Client: How does a binder grip a surface where small nonpolar patches lie among charged side chains and exposed backbone? That is the problem at this site on a Cupin type-1 domain-containing protein from Bacillota.

The target is: MPDMQSLEAADGVTLHPFFGQQVMISYVTFAPNAVAPLHQHPQEQITYVIKGRLEFEVGDKKQVIGEGDAVTIPRNVPHGAVALEEGAVCIDTFAPPREAFKELMNKEKGQ

The starting design, a helical minibinder of 74 residues, is: MSEQEEAEFILEMLGAMDQFPEAAEELPDDEFLDYIKDKKEQVRRVAKKGGKKAKKVVDVYMEMLLKKFKKLKK

Predicted starting complex, target first:
Amino acid sequence: MPDMQSLEAADGVTLHPFFGQQVMISYVTFAPNAVAPLHQHPQEQITYVIKGRLEFEVGDKKQVIGEGDAVTIPRNVPHGAVALEEGAVCIDTFAPPREAFKELMNKEKGQ
Amino acid sequence: MSEQEEAEFILEMLGAMDQFPEAAEELPDDEFLDYIKDKKEQVRRVAKKGGKKAKKVVDVYMEMLLKKFKKLKK
Repeated sequence: MPDMQSLEAADGVTLHPFFGQQVMISYVTFAPNAVAPLHQHPQEQITYVIKGRLEFEVGDKKQVIGEGDAVTIPRNVPHGAVALEEGAVCIDTFAPPREAFKELMNKEKGQ
Repeated sequence: MSEQEEAEFILEMLGAMDQFPEAAEELPDDEFLDYIKDKKEQVRRVAKKGGKKAKKVVDVYMEMLLKKFKKLKK
């Protein structure tokens, strides 16, 4: 992987975005027990767990997902995640790409 | 603002930044101006409570709002 700028979305939750034209991924690391609070965005999302476990909330439903599991999040559906005591690593896929991430990464460079 | 509250704010603002193009397409120009003014006030109130990360996200969001406003005025 090239040296890519990271974004800290929450304490213990770090994102490394990679942008395509119509899709993107974000490599996400969660420290033990780290919380990504409920949020939403217009992009459809798929989260695939690489390592560890996440208690994942989509809409009204919660489930614990682990290595090899995936979850889909429709457009503008509230979702969040809490890593368990071993932490977690996942890939978030977004379509279309998260323009907010592009804007934040550009601001960091202009600092 | 607590670390949890700051994370909630940051994630909410990132989602709002991504919603902005759709909001602009749905509103007449005068209603969009009111939307921009209302969002600026909401964001400023929250930013006064936040730390460095929250302030940076606020600055980026405000720049996006101003760019869209200028395009609509043309």

Consultant: It has to cover the patches while giving polar groups partners to replace the water they lose. Here helices 1 and 3 of the binder face the target. All the structures and binding effects we discuss are computed, and none is measured.

Client: Take binder Gln4 to His, Gln19 to Glu, Val57 to Lys and Asp59 to Arg together: keep or toss?

Consultant: Toss; predicted binding worsens. Originally, Gln19 hydrogen-bonds to target Asn76 and Val57 rests on target Leu104, while the other two only graze the surface. The variant cannot be placed reliably. New charges at positions 19 and 57 may be responsible, but their effects cannot be separated.

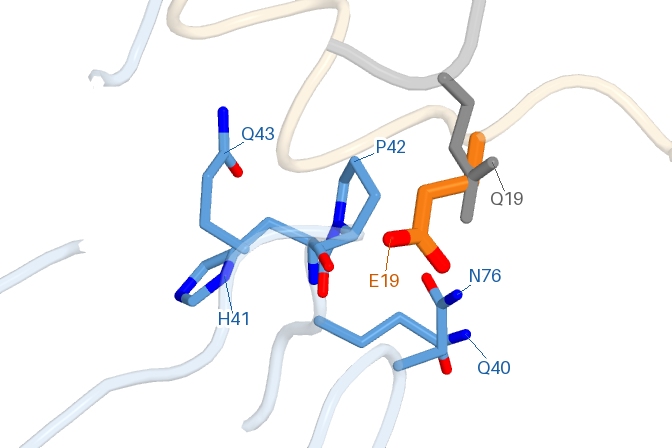
Gln19 to Glu near target Pro42 and Asn76, with the old side chain gray, the new one orange and target residues blue. Here and below, any dashes link polar atoms that lie close in one sampled model; the text goes by what most predictions agree on, which may be fewer bonds.

Client: What is the expected outcome of Leu11 to Lys, Asp18 to Leu, Met64 to Phe and Lys67 to Asn, relative to the running best?

Consultant: Likely much impaired, with no dependable bound structure. On helix 1, Leu11 covers target Ala36, Pro37 and His39. Asp18 forms a salt bridge with target Arg98 and hydrogen-bonds to target Gln43 and the backbone of target Glu99 and Ala100. A leucine side chain can make none of those bonds, which plausibly matters more than the two changes beside target Glu103.

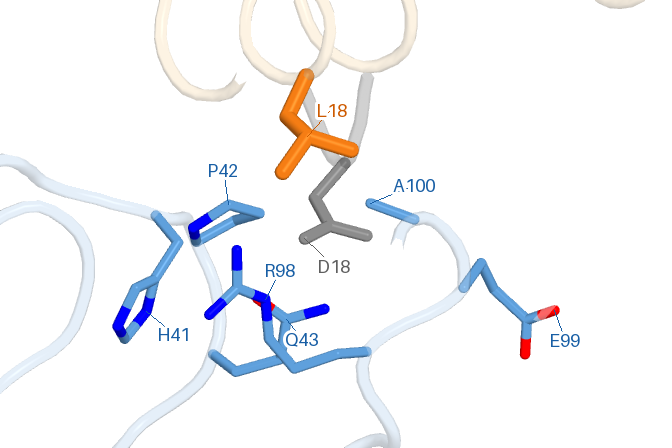
Asp18 to Leu beside target Gln43, Arg98, Glu99 and Ala100.

Client: Is binding preserved with Glu3 to Asn, Ala7 to Leu and Val60 to His?

Consultant: No, it is predicted to fall sharply. Ala7 fits against target Ala10 and Pro37, and Val60 against target Glu103, Leu104 and Lys107. Larger replacements may crowd both helices away, though the new contacts are unknown.

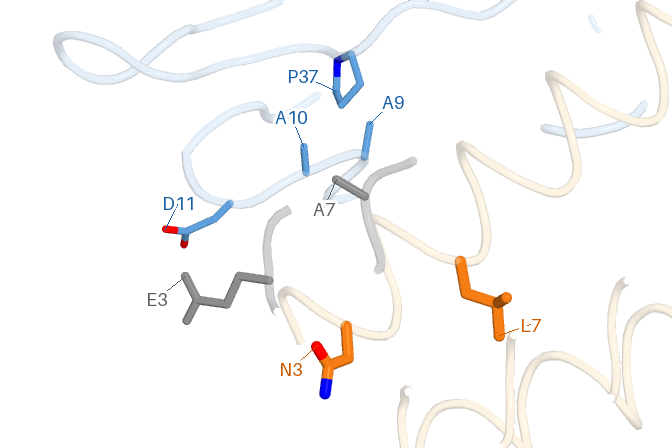
Ala7 to Leu and Glu3 to Asn near target Ala10, Asp11 and Pro37.

Client: Say whether Glu3 to Leu, Leu11 to Lys and Glu63 to Asp hurt or help.

Consultant: They hurt modelled binding badly, leaving no convincing complex. Lysine again puts a charge where Leu11 covered a largely nonpolar patch. Shortening Glu63 could also break its salt bridge with target Lys107.

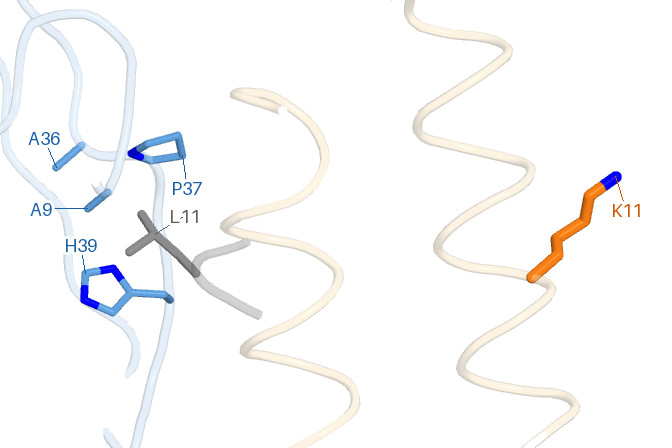
Leu11 to Lys beside target Ala36, Pro37 and His39.

Client: Leu11 to Phe, Leu14 to Asn, Gly15 to Asn and Lys56 to Pro: keep or toss?

Consultant: Toss; predicted binding is far worse, and the arrangement is uncertain. Leu14 lies against target Ala100 and Leu104, probably a poor setting for polar asparagine. Position 15 gains bulk close to the target, and proline removes the salt bridge to target Glu108 and may distort helix 3. No single substitution can be blamed.

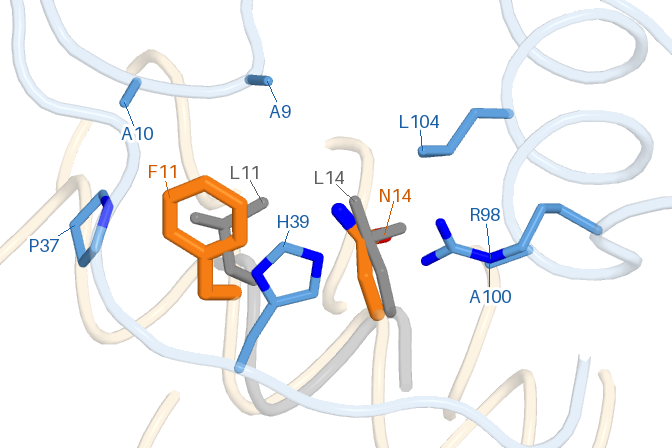
Leu11 to Phe and Leu14 to Asn near target Pro37, His39, Ala100 and Leu104.

Client: Report the expected outcome of Glu3 to Arg, Glu22 to Phe and Lys53 to Ala.

Consultant: Likely comparable to the running best. Arg3 turns a repulsion with target Asp11 into a salt bridge, and Phe22 leans on target Pro42. However, the bridges from position 22 to target Arg75 and from 53 to target Glu8 disappear, so gains and losses may cancel.

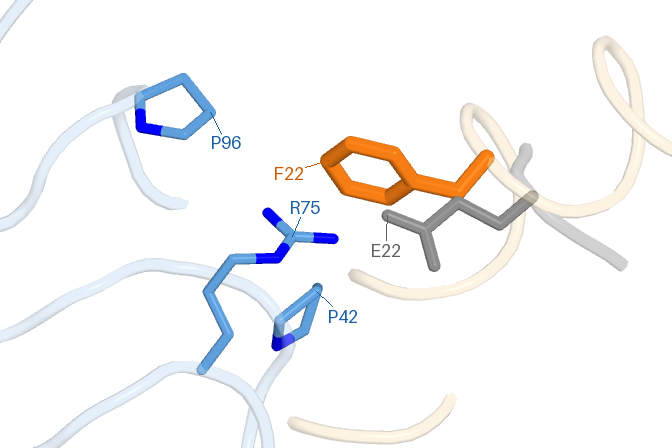
Glu22 to Phe near target Pro42 and Arg75.

Client: Is binding preserved with Glu22 to Ala alone?

Consultant: Yes, essentially preserved in the prediction. The salt bridge to target Arg75 goes and nothing replaces it. That pair seems to add little, as often happens when water competes for both charges.

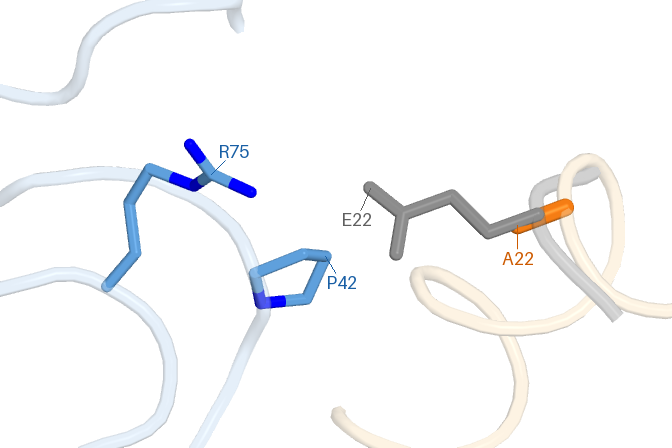
Glu22 to Ala near target Pro42 and Arg75.

Client: Do Leu11 to Asn, Glu22 to Pro and Val57 to Ala hurt or help?

Consultant: They hurt predicted binding, and no clear placement emerges. Since the Glu22 salt bridge appears dispensable, the likelier causes are proline straining helix 1 or reduced nonpolar cover over target Pro37 and Leu104.

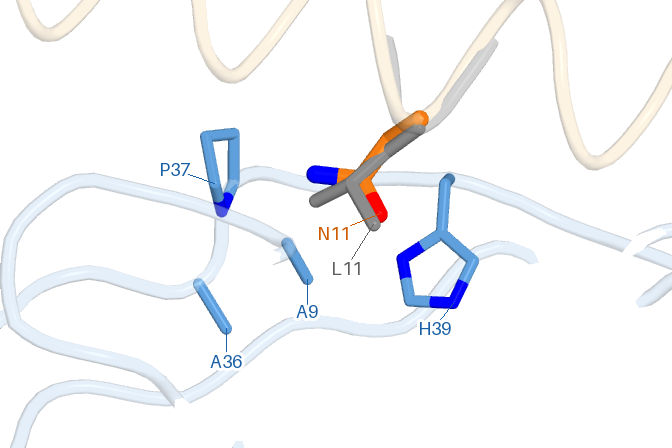
Leu11 to Asn beside target Ala36, Pro37 and His39.

Client: Gly15 to Ala: keep or toss?

Consultant: Toss; computed binding worsens. Gly15 only brushes target Gln40, His41, Pro42 and Arg98, yet one added methyl group leaves the binder without a reliable fit. I infer that the helix passes too close to this surface to admit a side chain.

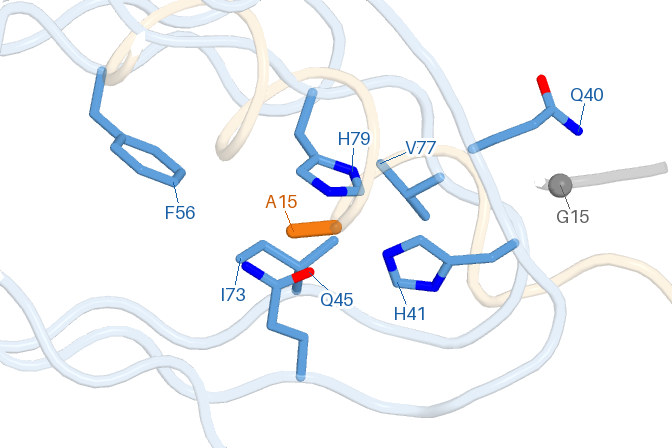
Gly15 to Ala near target Gln40 and His41.

Client: What is expected of Ala7 to Glu, relative to the running best?

Consultant: Likely impaired. A small methyl group against target Ala10 and Pro37 becomes a long, charged side chain. The new geometry is uncertain, but crowding or the cost of burying a charge could explain the loss.

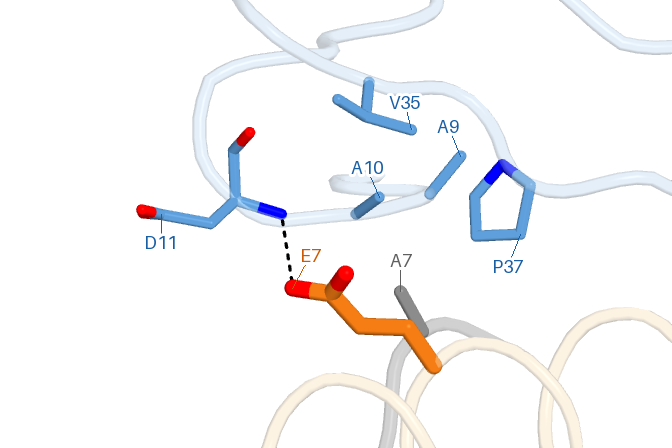
Ala7 to Glu near target Ala10, Asp11 and Pro37.

Client: Is binding preserved in the Ala24 to Lys variant?

Consultant: Yes, it is predicted to stay about level. Neither side chain keeps contact with the target. Binder Glu22 now touches target Pro42, without evident benefit, so the starting design remains the running best.

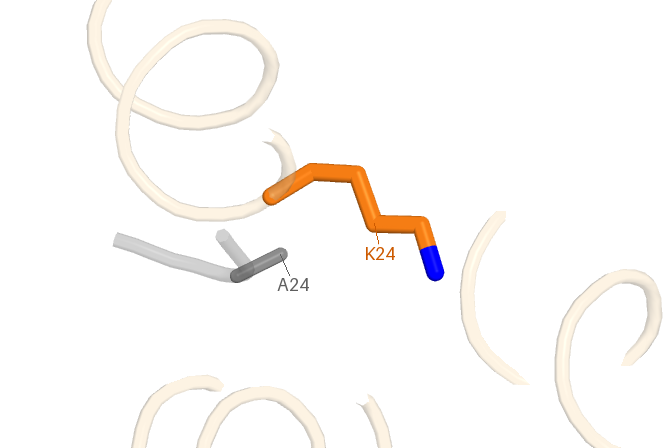
Ala24 to Lys, with no target residue close enough to be drawn.

Client: Say whether binder Glu8 to Asp, Leu14 to Val, Asp18 to Glu and Glu22 to Gln hurt or help.

Consultant: They hurt predicted binding greatly, and the complex is uncertain. Shorter side chains at 8 and 14 may no longer reach their partners, target Pro37 for the first and target Ala100 and Leu104 for the second. At 18 the charge is unchanged, but an extra methylene may push the carboxylate out of its hydrogen-bond network.

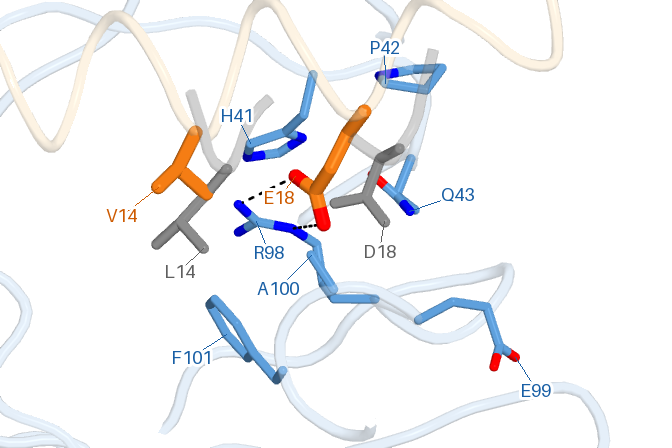
Asp18 to Glu and Leu14 to Val near target Gln43, Arg98 and Ala100.

Client: Leu11 to Phe, Leu14 to Met, Ala23 to Lys and Met64 to Leu: keep or toss?

Consultant: Keep; predicted binding improves, and all four substitutions enter the running best. Phe11 keeps the leucine's partners and adds target Ala9, while Met14 adds target Phe101 to Ala100 and Leu104. Lys23 stays off the interface, and Leu64 still meets target Glu103. A broad ring and a flexible chain probably fill the nonpolar patches better, outweighing the lost salt bridge from binder Lys53 to target Glu8, though neither is tested alone. The earlier loss with Phe11 may therefore come from the substitutions accompanying it there.

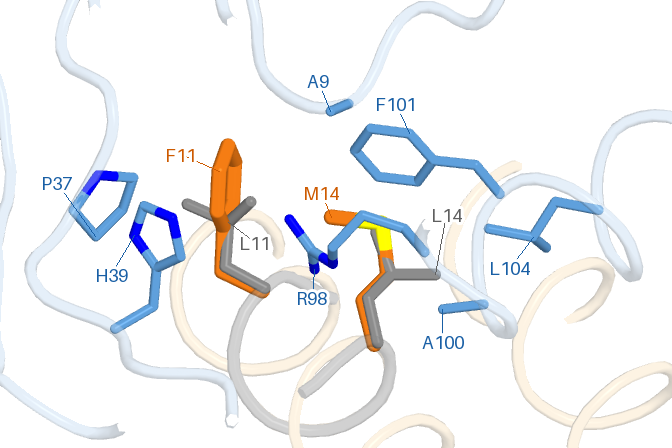
Leu11 to Phe and Leu14 to Met near target Ala9, Pro37, Phe101 and Leu104.

Client: Report the expected outcome of Glu3 to Met.

Consultant: Likely comparable, so Glu3 stays. Methionine still touches target Asp11 and removes the like-charge pairing, which suggests that this repulsion costs little.

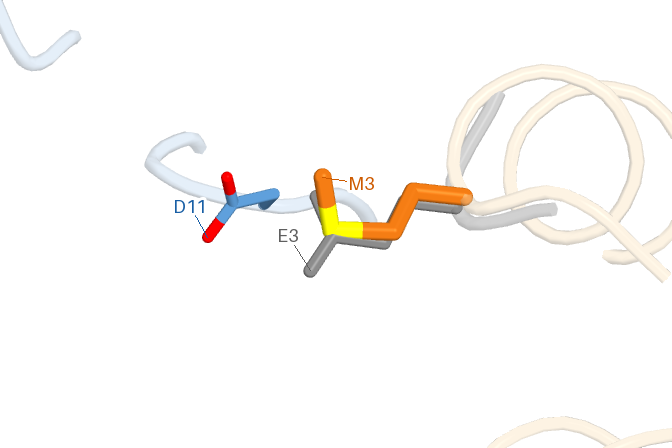
Glu3 to Met beside target Asp11.

Client: Is binding preserved with Ile10 to Thr, Met17 to Ile and Lys53 to Arg?

Consultant: Preserved and improved in the prediction, so all three carry forward. Lys53 only touches target Glu8, whereas Arg53 forms salt bridges with target Glu8 and Asp11 and lies along target Ala9 and Ala10. Its broad guanidinium group seems suited to spanning two acids. Ile17 also reaches target Glu99, and Thr10 withdraws from target Ala9, so the credit remains uncertain.

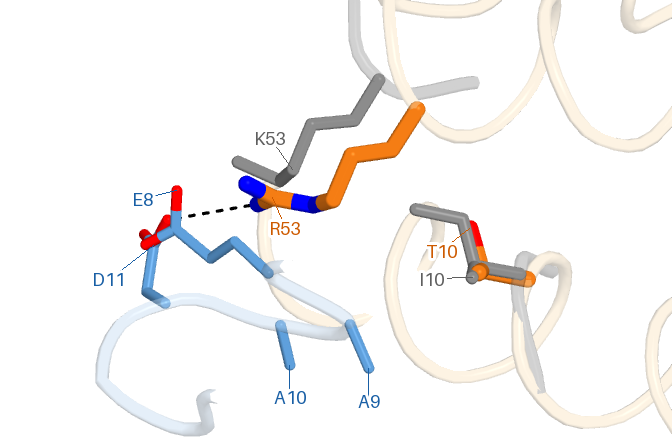
Lys53 to Arg and Ile10 to Thr near target Glu8, Ala9 and Asp11.

Client: Does Pro21 to Tyr hurt or help?

Consultant: It helps predicted binding greatly and joins the running best. Proline scarcely reaches target Glu99. Tyrosine lies against target Glu99 and Glu103 and hydrogen-bonds to the latter. The ring probably covers their carbon chains while its hydroxyl meets a carboxylate, and removing proline may also ease the helix.

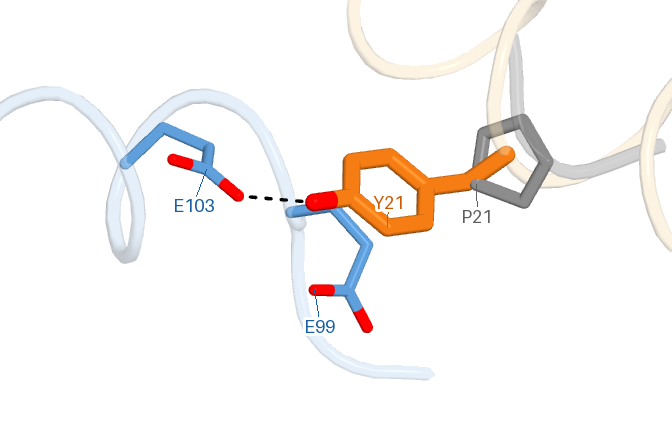
Pro21 to Tyr beside target Glu99 and Glu103.

Client: Asp18 to Lys, Glu22 to Tyr and Val57 to Phe: keep or toss?

Consultant: Toss; modelled binding is far worse, with no trustworthy placement. Lysine would face target Arg98 with a like charge and cannot accept the backbone hydrogen bonds that aspartate does. Phe57 might also crowd target Leu104.

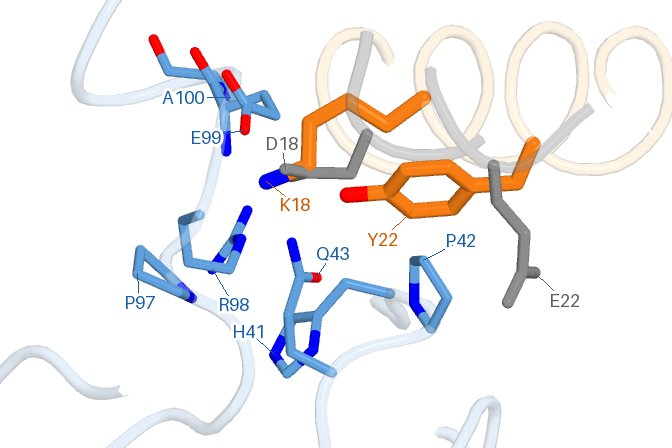
Asp18 to Lys and Glu22 to Tyr near target Pro42, Gln43 and Arg98.

Client: What is expected of Phe9 to Met, Lys39 to Gln and Lys56 to Asn?

Consultant: Likely improved, and all three are kept. Position 56 trades a salt bridge with target Glu108 for a hydrogen bond to target Lys107, and binder Arg53 settles against target Glu8. The other two positions stay clear of the target, so the contacts do not readily explain the gain.

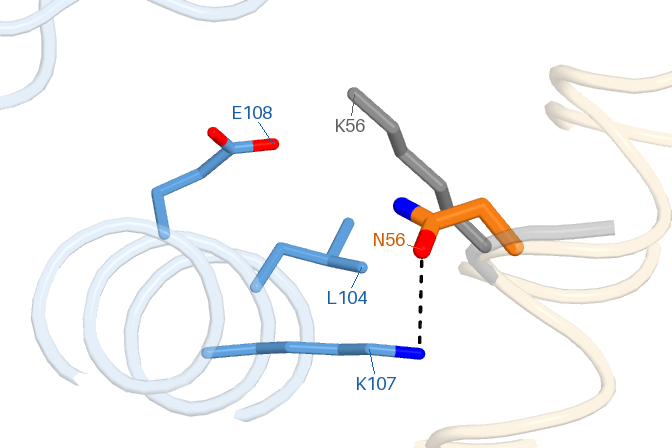
Lys56 to Asn near target Lys107 and Glu108.

Client: Is binding preserved with Glu3 to Ile, Tyr21 to Gln and Arg53 to Leu?

Consultant: No, it is predicted to drop steeply. Gln21 loses the tyrosine's contacts. Leu53 touches target Ala9 and Leu104 but gives up both salt bridges and a hydrogen bond to the backbone of target Glu8. Since position 3 tolerates methionine, those two changes are the likelier causes.

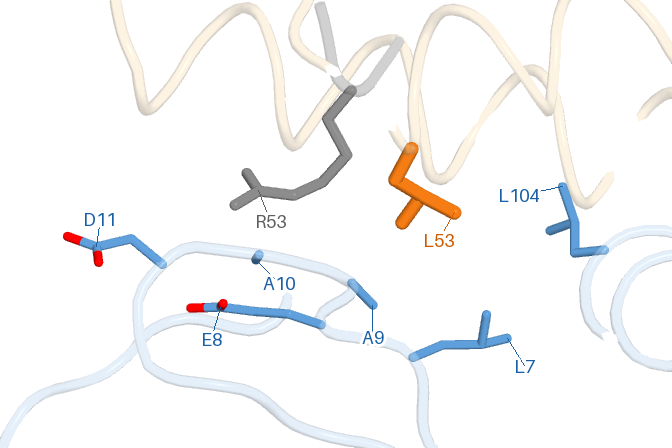
Arg53 to Leu near target Glu8, Ala9, Asp11 and Leu104.

Client: Which design is best overall?

Consultant: The variant that adds Met9, Gln39 and Asn56, which also carries Thr10, Phe11, Met14, Ile17, Tyr21, Lys23, Arg53 and Leu64. Its predicted binding is far better than the start's, and its interface is confidently modelled.

Its sequence is: MSEQEEAEMTFEMMGAIDQFYEKAEELPDDEFLDYIKDQKEQVRRVAKKGGKRAKNVVDVYMELLLKKFKKLKK

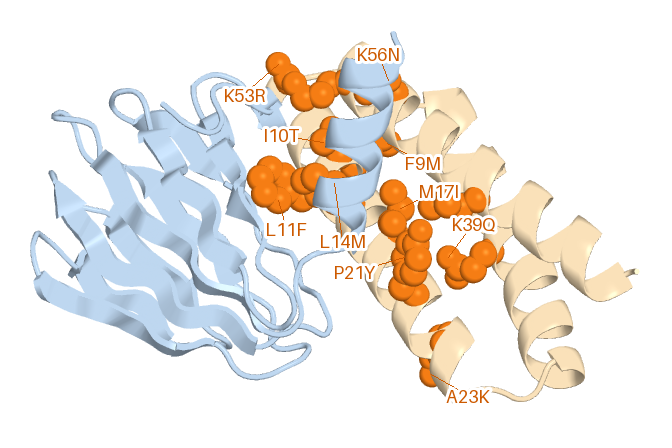
The final complex, with the target pale blue, the binder pale orange and side chains that differ from the start as orange spheres.

Client: What does this target want from a binder?

Consultant: On helix 1, the predictions favor Asp18 to engage target Gln43, Arg98 and the neighboring backbone. They favor sizeable nonpolar side chains at 11 and 14, with phenylalanine over target Pro37 and methionine against target Phe101 and Leu104. Tyr21, bonded to target Glu103, is the clearest single gain.

On helix 3, they favor designs with Arg53 spanning target Glu8 and Asp11, and compact valines at 57 and 60 against target Leu104. Binder positions 3, 22 and 24 are more forgiving. The predictions argue against enlarging Ala7 or Gly15, and, less directly, against polar residues at 11 or 14, new prolines within helices, and replacing Asp18, even with glutamate.